# Nanobody mutations against a DUF2922 protein from Oceanirhabdus

The target, a DUF2922 domain-containing protein from Oceanirhabdus, or possibly one domain of it: MKKLSMKFVTTNDDITTLTINEVREDITDEEVNSLMEGIITQNVFYSSGGSLVKKKSAKVIDVTEAEVAIA

The starting binder, a nanobody (VHH): QVQLQESGGGLVQPGGSLRLSCAASGFNSLFYYMSWVRQAPGEGREWVSRIRGFDGTTYYADSVKGRFTIARDNVKNTLYLLMDSLKSDDTAVYYCARENVLLPPSKSPIYWGQGTQVTVSS

Predicted complex (target, then binder):
Amino acid sequence: MKKLSMKFVTTNDDITTLTINEVREDITDEEVNSLMEGIITQNVFYSSGGSLVKKKSAKVIDVTEAEVAIA
Amino acid sequence: QVQLQESGGGLVQPGGSLRLSCAASGFNSLFYYMSWVRQAPGEGREWVSRIRGFDGTTYYADSVKGRFTIARDNVKNTLYLLMDSLKSDDTAVYYCARENVLLPPSKSPIYWGQGTQVTVSS
Repeated sequence: MKKLSMKFVTTNDDITTLTINEVREDITDEEVNSLMEGIITQNVFYSSGGSLVKKKSAKVIDVTEAEVAIA
Repeated sequence: QVQLQESGGGLVQPGGSLRLSCAASGFNSLFYYMSWVRQAPGEGREWVSRIRGFDGTTYYADSVKGRFTIARDNVKNTLYLLMDSLKSDDTAVYYCARENVLLPPSKSPIYWGQGTQVTVSS
């Protein structure tokens, strides 16, 4: 399972992180970059530091889970 | 709850124009494609056009490219299909659909409207 973590710069020059808890295994850099631009342009997310104004960074996080047997 | 309601279908002559609307509610369109899909009598469903919610990128099937325009009004949360230069081949039920951009259908099901009939006939 993959998560997407995106960091943005705000109007107050702070860093805000938005995380999508599950994304496709084959998600591309183009899709992520375009999503982040869309989030900024559509101005649909706010933080205590103001509006999101610039992409900072993004990473795809691989998550592996193993079931623990419970007696 | 997700709701998609198409309207604007009707009878039109070849060469005519028509605008379909899809009123959408119950979800944030940012993470979705909004699509038009059509089904002619006795045929399978044929993908027509879609728009990617987060950046507005549009896509068209070759059969409609240059004749149809997809557009979205984010304020009204309404999807449009502007159809010009209509041909008899365009006769079909037109469905509005919502697909997740970031997840496959097995993880996020496609939602379908009820459809609106378009008939192109002399």

The site on the target has a helical face, running from E31 through S34, L35, G38 and I39 to Q42, joined by strand residues L18 and I20. One loop supplies hydrophobic V44 and F45, and another supplies E22, V23, R24 and I27. At the start, the nanobody's first binding loop, CDR1, meets target L35 and F45, its CDR2 lies against the helix, and its CDR3 follows target E22 to R24.

Every structure and binding effect here is computed rather than measured, however plausible it looks. Residues are numbered sequentially along each chain, without an antibody numbering scheme. All mutations are in the binder, and each design is compared with the baseline, the best design so far.

## L30D and K107F

Would L30D with K107F count as an affinity-maturing change? No, predicted affinity erodes severely. In the baseline, L30 in CDR1 rests on target F45, and K107 in CDR3 forms a salt bridge with target E22. The new design has no reliable placement on the target. Putting a charge beside an aromatic ring and removing a charge pair could each be costly, but their effects cannot be separated here.

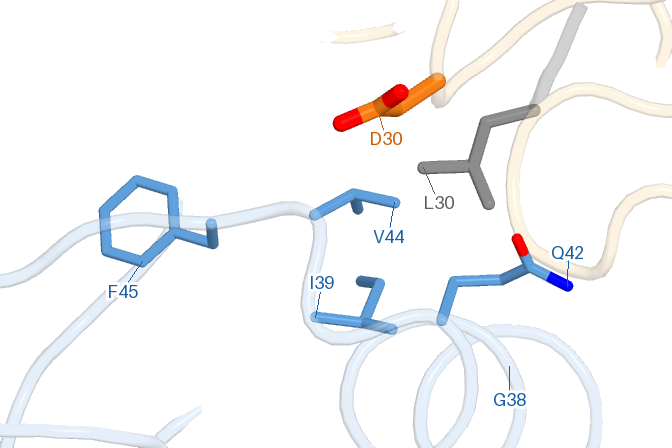
L30D near target G38, I39, Q42, V44 and F45, with the old side chain gray, the new one orange and target residues blue. Only one of the repeated predictions is pictured each time, with dashes for its possible hydrogen bonds; the discussion ignores those that don't recur across predictions.

## L30V

Would the L30V design bind more weakly than the baseline, or more strongly? More strongly, according to the prediction. Leucine touches target F45, whereas valine settles against G38, I39 and Q42 on the target's helix. Glycine leaves room on a helix surface, and a compact hydrophobic side chain may fit that space better. L30V joins the baseline.

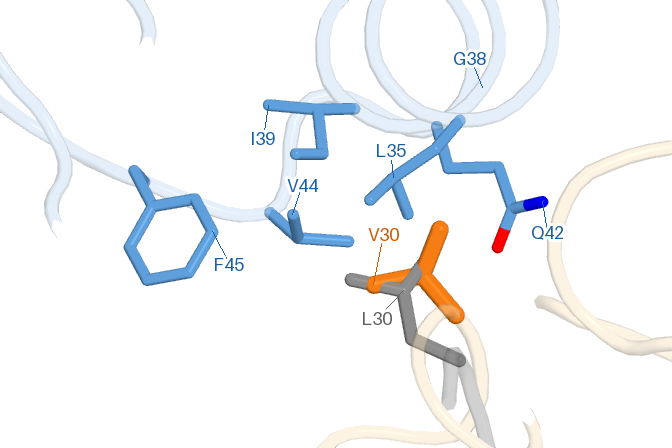
L30V among target L35, G38, I39, Q42, V44 and F45.

## L103D and K107N

What is the binding outcome of L103D with K107N? A large predicted reduction. In CDR3, L103 lies against target E22 and V23, while K107 pairs with the charge of that same glutamate. With both replaced, no convincing complex forms. Together they remove a positive charge and add a negative one beside an acidic residue, which plausibly turns attraction into repulsion.

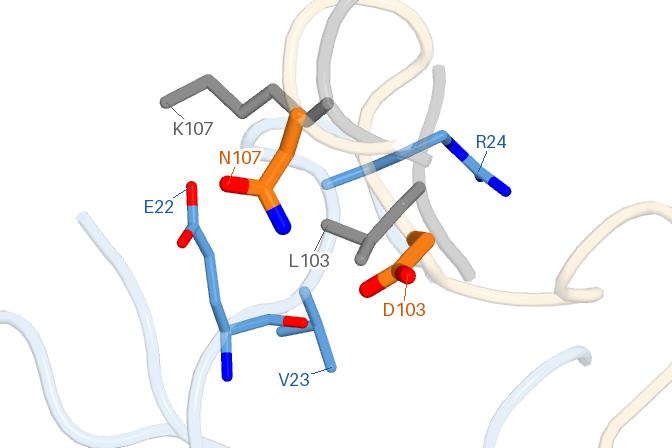
L103D and K107N beside target E22, V23 and R24.

## S29I

Does S29I make the nanobody bind better? No, it is predicted to bind far worse. S29 in CDR1 only grazes target Q42, yet the isoleucine design finds no dependable binding position. So light a contact does not explain the loss, though a bulky, branched side chain might disturb the loop.

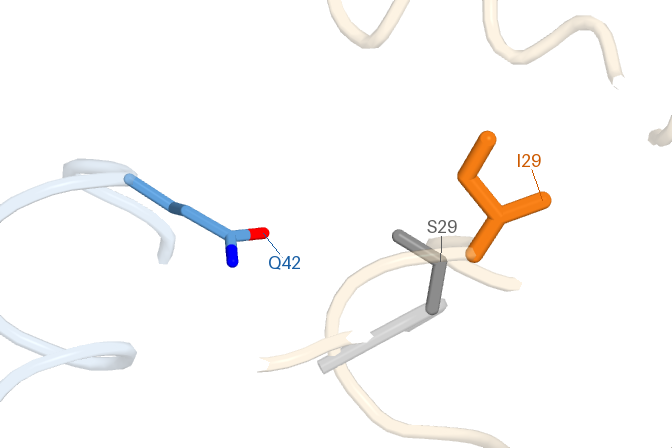
S29I laid onto the earlier design's pose, beside target Q42.

## N28P

Before N28P goes on an order sheet, does it hurt binding? No, it is essentially neutral in the prediction. N28 in CDR1 touches target V44, while proline makes no lasting contact. Elsewhere, binder S29 gains a hydrogen bond to target Q42 and binder F54 reaches target E31, but binder L103 leaves target V23. These shifts may cancel out, and the baseline keeps N28.

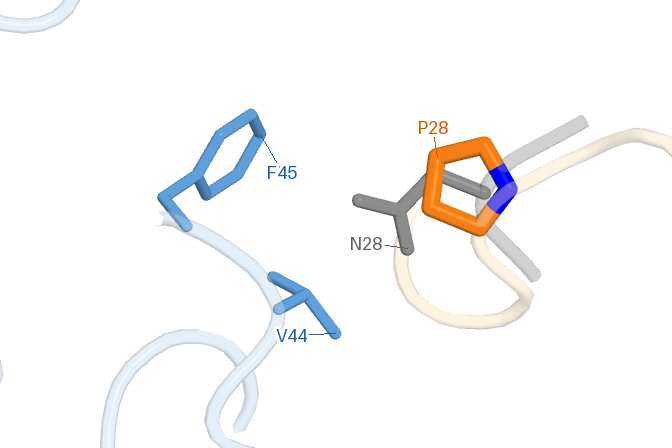
N28P near target V44 and F45.

## G53S and L103D

Could G53S with L103D cost the binder some of its grip? Yes, the modelled grip loosens greatly. The backbone of G53 in CDR2 hydrogen-bonds to target Q42, and binder L103 covers target E22 and V23. The mutant cannot be placed with confidence. Both designs containing L103D fare badly, which casts suspicion on an acid near target E22, but neither tests it alone.

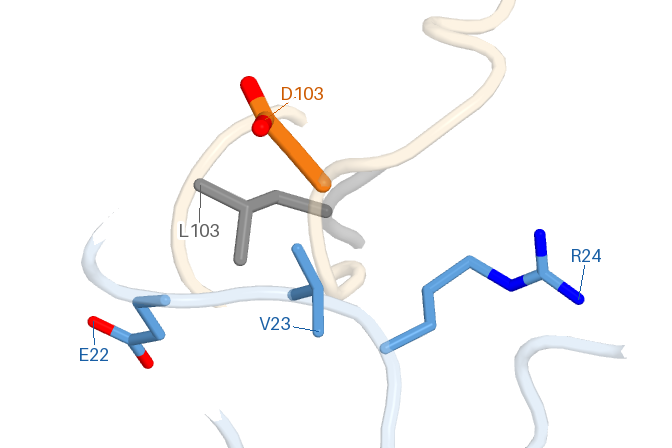
L103D beside target E22, V23 and R24.

## D55Y

Would D55Y mature the binder's affinity? No, computed affinity falls steeply. D55 in CDR2 makes only glancing contact with target S34, and with tyrosine there the bound arrangement becomes uncertain. The mutation removes a charge and adds a large ring, but the contacts do not show why that matters.

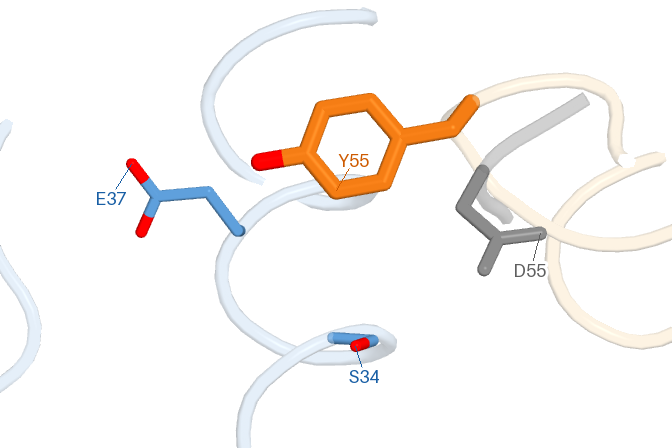
D55Y laid onto the earlier design's pose, near target S34 and E37.

## D55G

Is the D55G design a weaker or a stronger binder than the baseline? Much weaker, the prediction suggests. Removing the side chain that skims target S34 also leaves no trustworthy complex. Crowding cannot account for both tyrosine and glycine, so the aspartate itself may help hold CDR2 in shape.

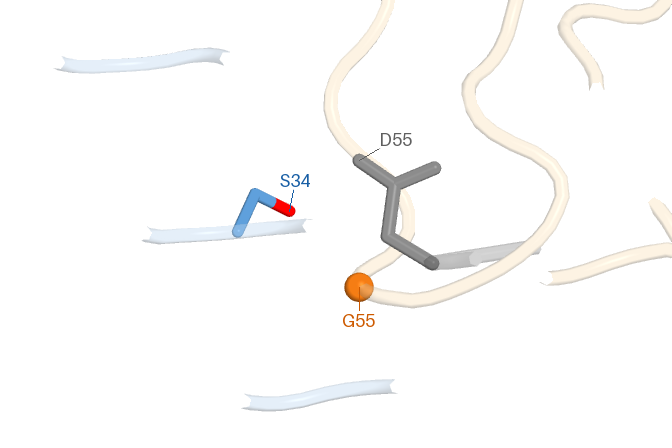
D55G near target S34.

## V30N

What does V30N do to binding? It brings a large computed reduction. Binder V30 nestles against target G38, I39 and Q42, while the asparagine design has no settled position. Asparagine is not much larger than valine, so polarity is the likelier problem: its amide needs hydrogen-bond partners that target I39's side chain cannot offer.

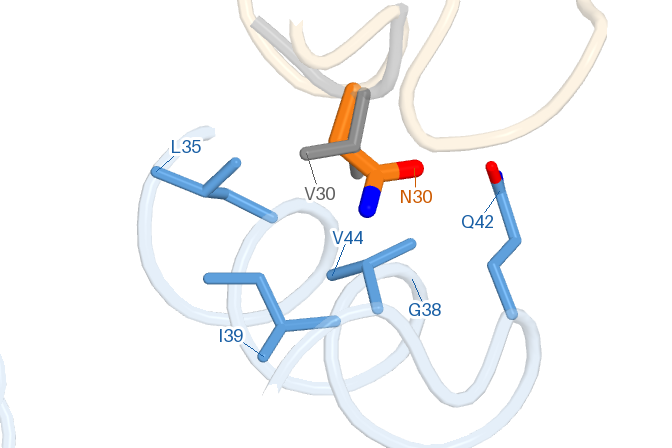
V30N laid onto the earlier design's pose, among target L35, G38, I39, Q42 and V44.

## V101E and L102W

Do V101E and L102W together improve binding? No, predicted binding is far worse. Both CDR3 residues hydrogen-bond through their backbones to target R24, and binder L102 tucks against target I20, V23 and L35. No credible complex emerges after the mutations. Tryptophan may be too large for that hydrophobic patch, or the new charge may unsettle the loop.

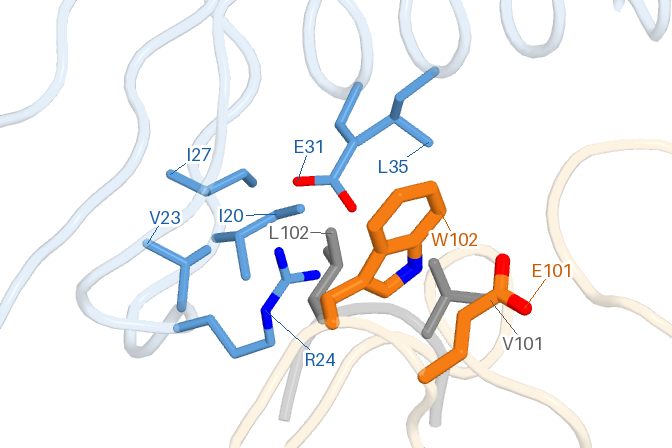
L102W and V101E among target I20, V23, R24, I27, E31 and L35.

## F54S

Would ordering F54S mean giving up some binding? Yes, modelled binding suffers. F54 in CDR2 lies across target S34 and L35, whereas serine offers a hydrogen bond to target S34. Binder Y33 and R52 gain hydrogen bonds to target E31 and S34, respectively. However, binder V30 loses target I39, and binder F31 and L102 both lose target I20. The new polar bonds apparently do not repay the lost hydrophobic contact.

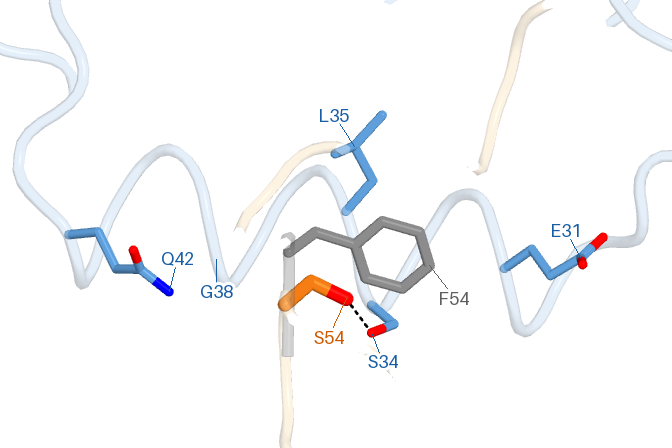
F54S beside target E31, S34, L35, G38 and Q42.

## F54Y

Could F54Y loosen the binder's hold on the target? No, the predicted hold tightens. Tyrosine keeps the ring's contacts with target S34 and L35, and binder V30 now also reaches target V44. No new hydrogen bond appears for the hydroxyl, so the benefit may come from a subtle change in how the binder sits. The baseline now carries L30V and F54Y.

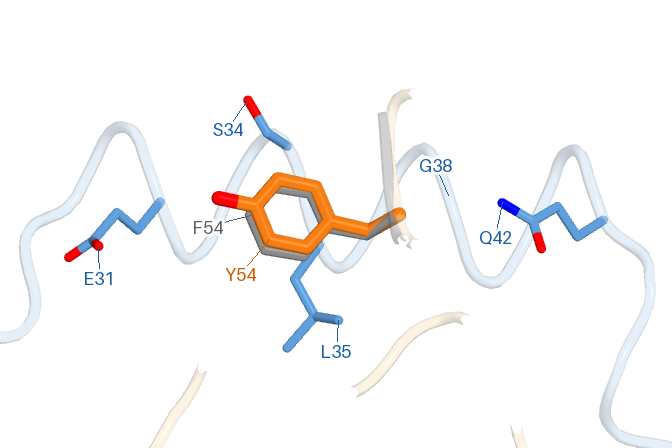
F54Y beside target E31, S34, L35, G38 and Q42.

## P104N

Is P104N an affinity-maturing mutation? No, it is expected to erode affinity. P104 in CDR3 lightly brushes target R24, while asparagine makes a backbone-to-backbone hydrogen bond with target E22. Meanwhile binder L102 loses target V23, and binder L103 loses target E22 and V23. Proline's rigidity probably helps present the two leucines, which seems worth more than the added bond.

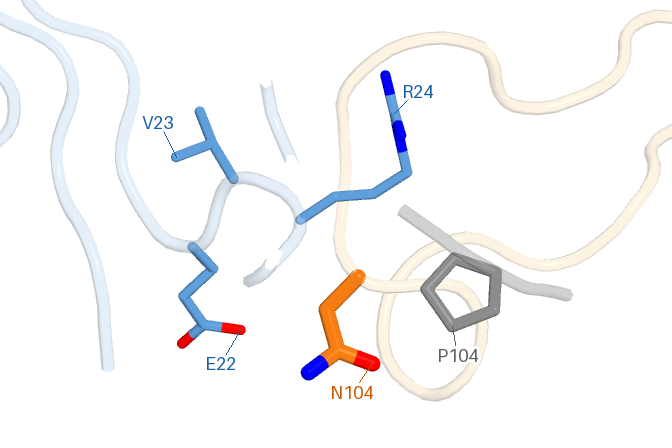
P104N near target E22, V23 and R24, with the old binder laid onto the new pose.

## V101E

Would V101E alone weaken binding or strengthen it? It weakens predicted binding by a wide margin. Binder V101 has a backbone hydrogen bond to target R24, and the glutamate design yields no well-defined complex. A glutamate could in principle pair with that arginine, but target E31 is also nearby and may repel it. The mutation is thus damaging even without L102W.

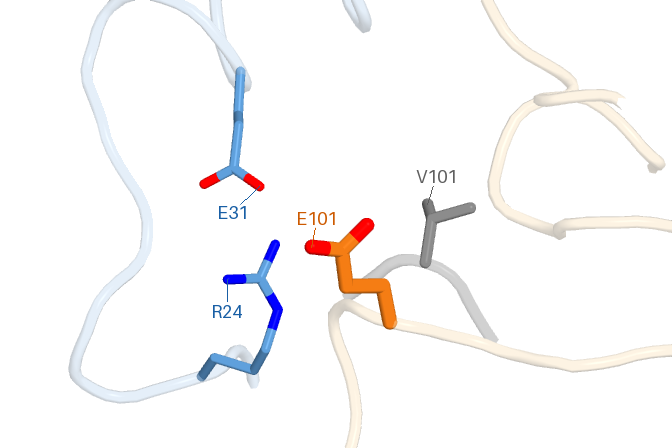
V101E laid onto the earlier design's pose, near target R24 and E31.

## V30H and L102W

How does binding respond to V30H with L102W? With a steep predicted drop. In this baseline, binder V30 touches target Q42 and V44, and binder L102 meets target I20, V23 and L35 while bonding to the backbone of target R24. The mutant's position is unresolved. Either larger ring could crowd the interface, but neither mutation is tested alone.

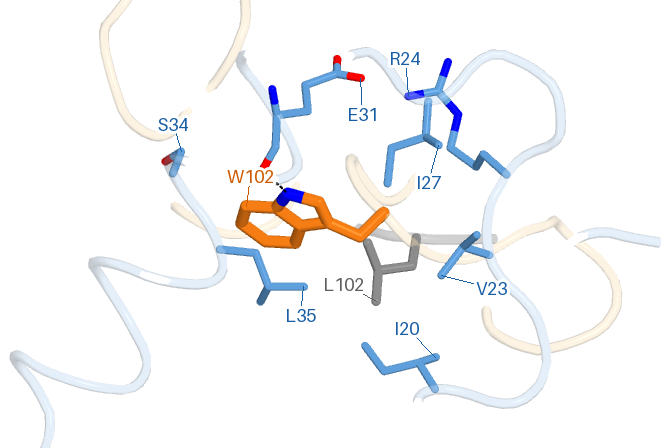
L102W among target I20, V23, R24, I27, E31, S34 and L35.

## Y54I

Does Y54I give a better binder? No, computed binding is much poorer. Binder Y54 covers target S34 and L35, and the isoleucine design finds no reliable fit. Hydrophobicity alone appears insufficient here: a flat ring can probably lie along the helix in a way that a branched side chain cannot.

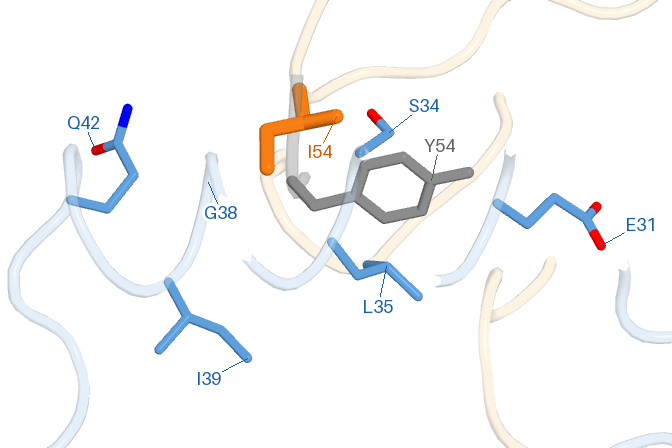
Y54I beside target E31, S34, L35, G38, I39 and Q42.

## N28I and E99T

Before N28I with E99T is ordered, is there any harm to binding? No, the pair is predicted to help. Binder N28 only skims target V44 and F45 in this baseline, whereas isoleucine sits against both. Position 99 in CDR3 makes no persistent target contact as glutamate or threonine, and binder L103 loses target V23. The added hydrophobic contact is an appealing explanation, but an indirect effect of E99T cannot be excluded. Both mutations join the baseline.

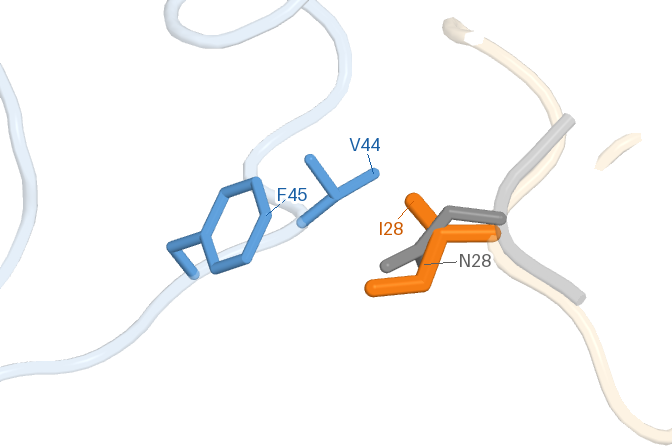
N28I beside target V44 and F45.

## Y54S

Might Y54S cost the binder some grip? Yes, a great deal in the prediction. Tyrosine lies over target S34 and L35 and has a backbone hydrogen bond to target Q42; serine instead bonds to target S34. Binder S29 gains a hydrogen bond to target Q42, binder V30 touches target G38, and binder R52 forms a salt bridge with target E30. Yet binder F31 loses target I20 and I39, and binder L102 loses target I20. As with F54S, removing the ring seems to loosen hydrophobic contacts in the other loops.

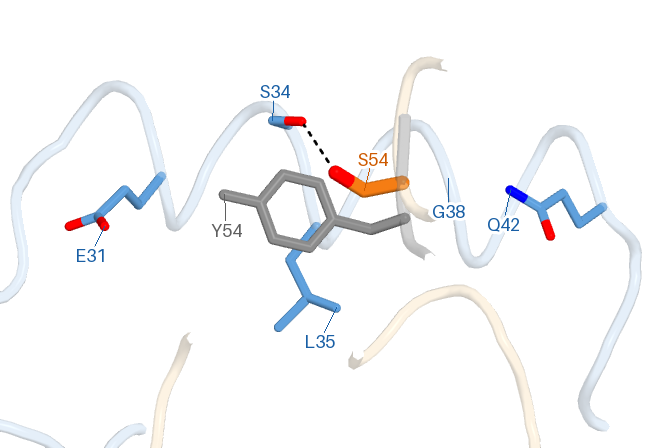
Y54S beside target E31, S34, L35, G38 and Q42.

## S29D

Does S29D qualify as affinity maturation? No, expected affinity drops sharply. Binder S29 has only marginal contact with target Q42, and aspartate leaves the complex poorly defined. The contacts again offer little explanation. Since hydrophobic and charged replacements both fare badly, CDR1 may need a small residue here.

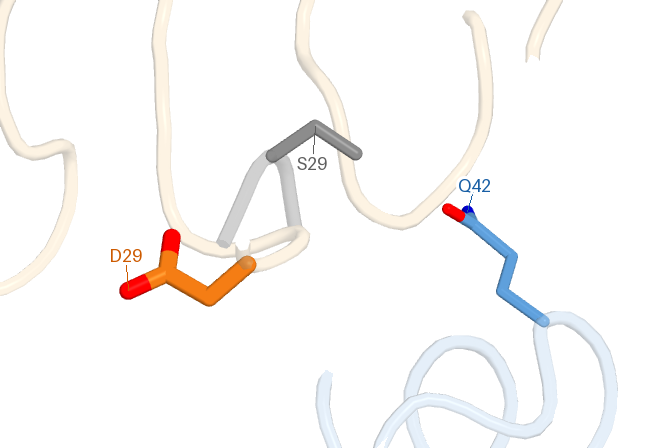
S29D laid onto the earlier design's pose, beside target Q42.

## The resulting design

The best design carries N28I, L30V, F54Y and E99T. Its predicted binding is far better than that of the start, and its modelled interface is moderately confident.

Its sequence: QVQLQESGGGLVQPGGSLRLSCAASGFISVFYYMSWVRQAPGEGREWVSRIRGYDGTTYYADSVKGRFTIARDNVKNTLYLLMDSLKSDDTAVYYCARTNVLLPPSKSPIYWGQGTQVTVSS

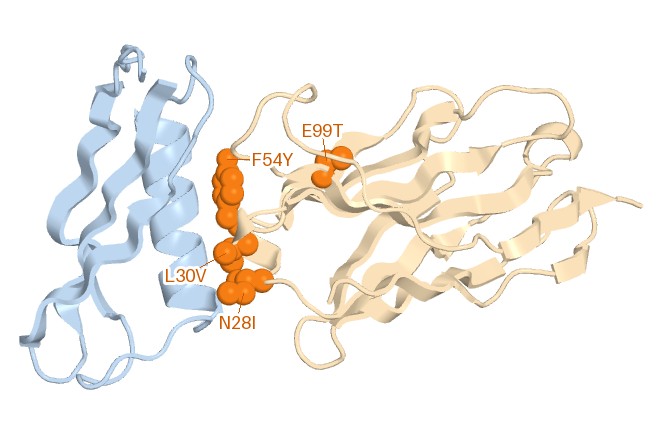
The whole final complex, with the target pale blue, the binder pale orange and the side chains that differ from the start as orange spheres.

## What this target wants from a binder

The predictions favor hydrophobic side chains in CDR1: I28 against target V44 and F45 (a mutation tested only with E99T), compact V30 against target L35, Q42 and V44, and F31 across target I20, L35, I39 and F45. In CDR2 they favor an aromatic ring at position 54, preferably tyrosine, over target S34 and L35, with the backbones of binder G53 and Y54 bonding to target Q42.

In CDR3 they favor keeping V101 and L102 with their backbone bonds to target R24, and the L102 side chain against target I20 and L35. Binder L103 and positively charged K107 meet target E22, while binder P104 rests on target R24 and may brace the loop.

The predictions disfavor asparagine at binder position 30, serine or isoleucine at 54, glutamate at 101 and asparagine at 104. They also favor leaving binder S29 and D55 alone, despite their slight contacts. L102W and L103D are suspect, though seen only in combinations. Across these designs, trading hydrophobic contact for extra hydrogen bonds brings no predicted gain.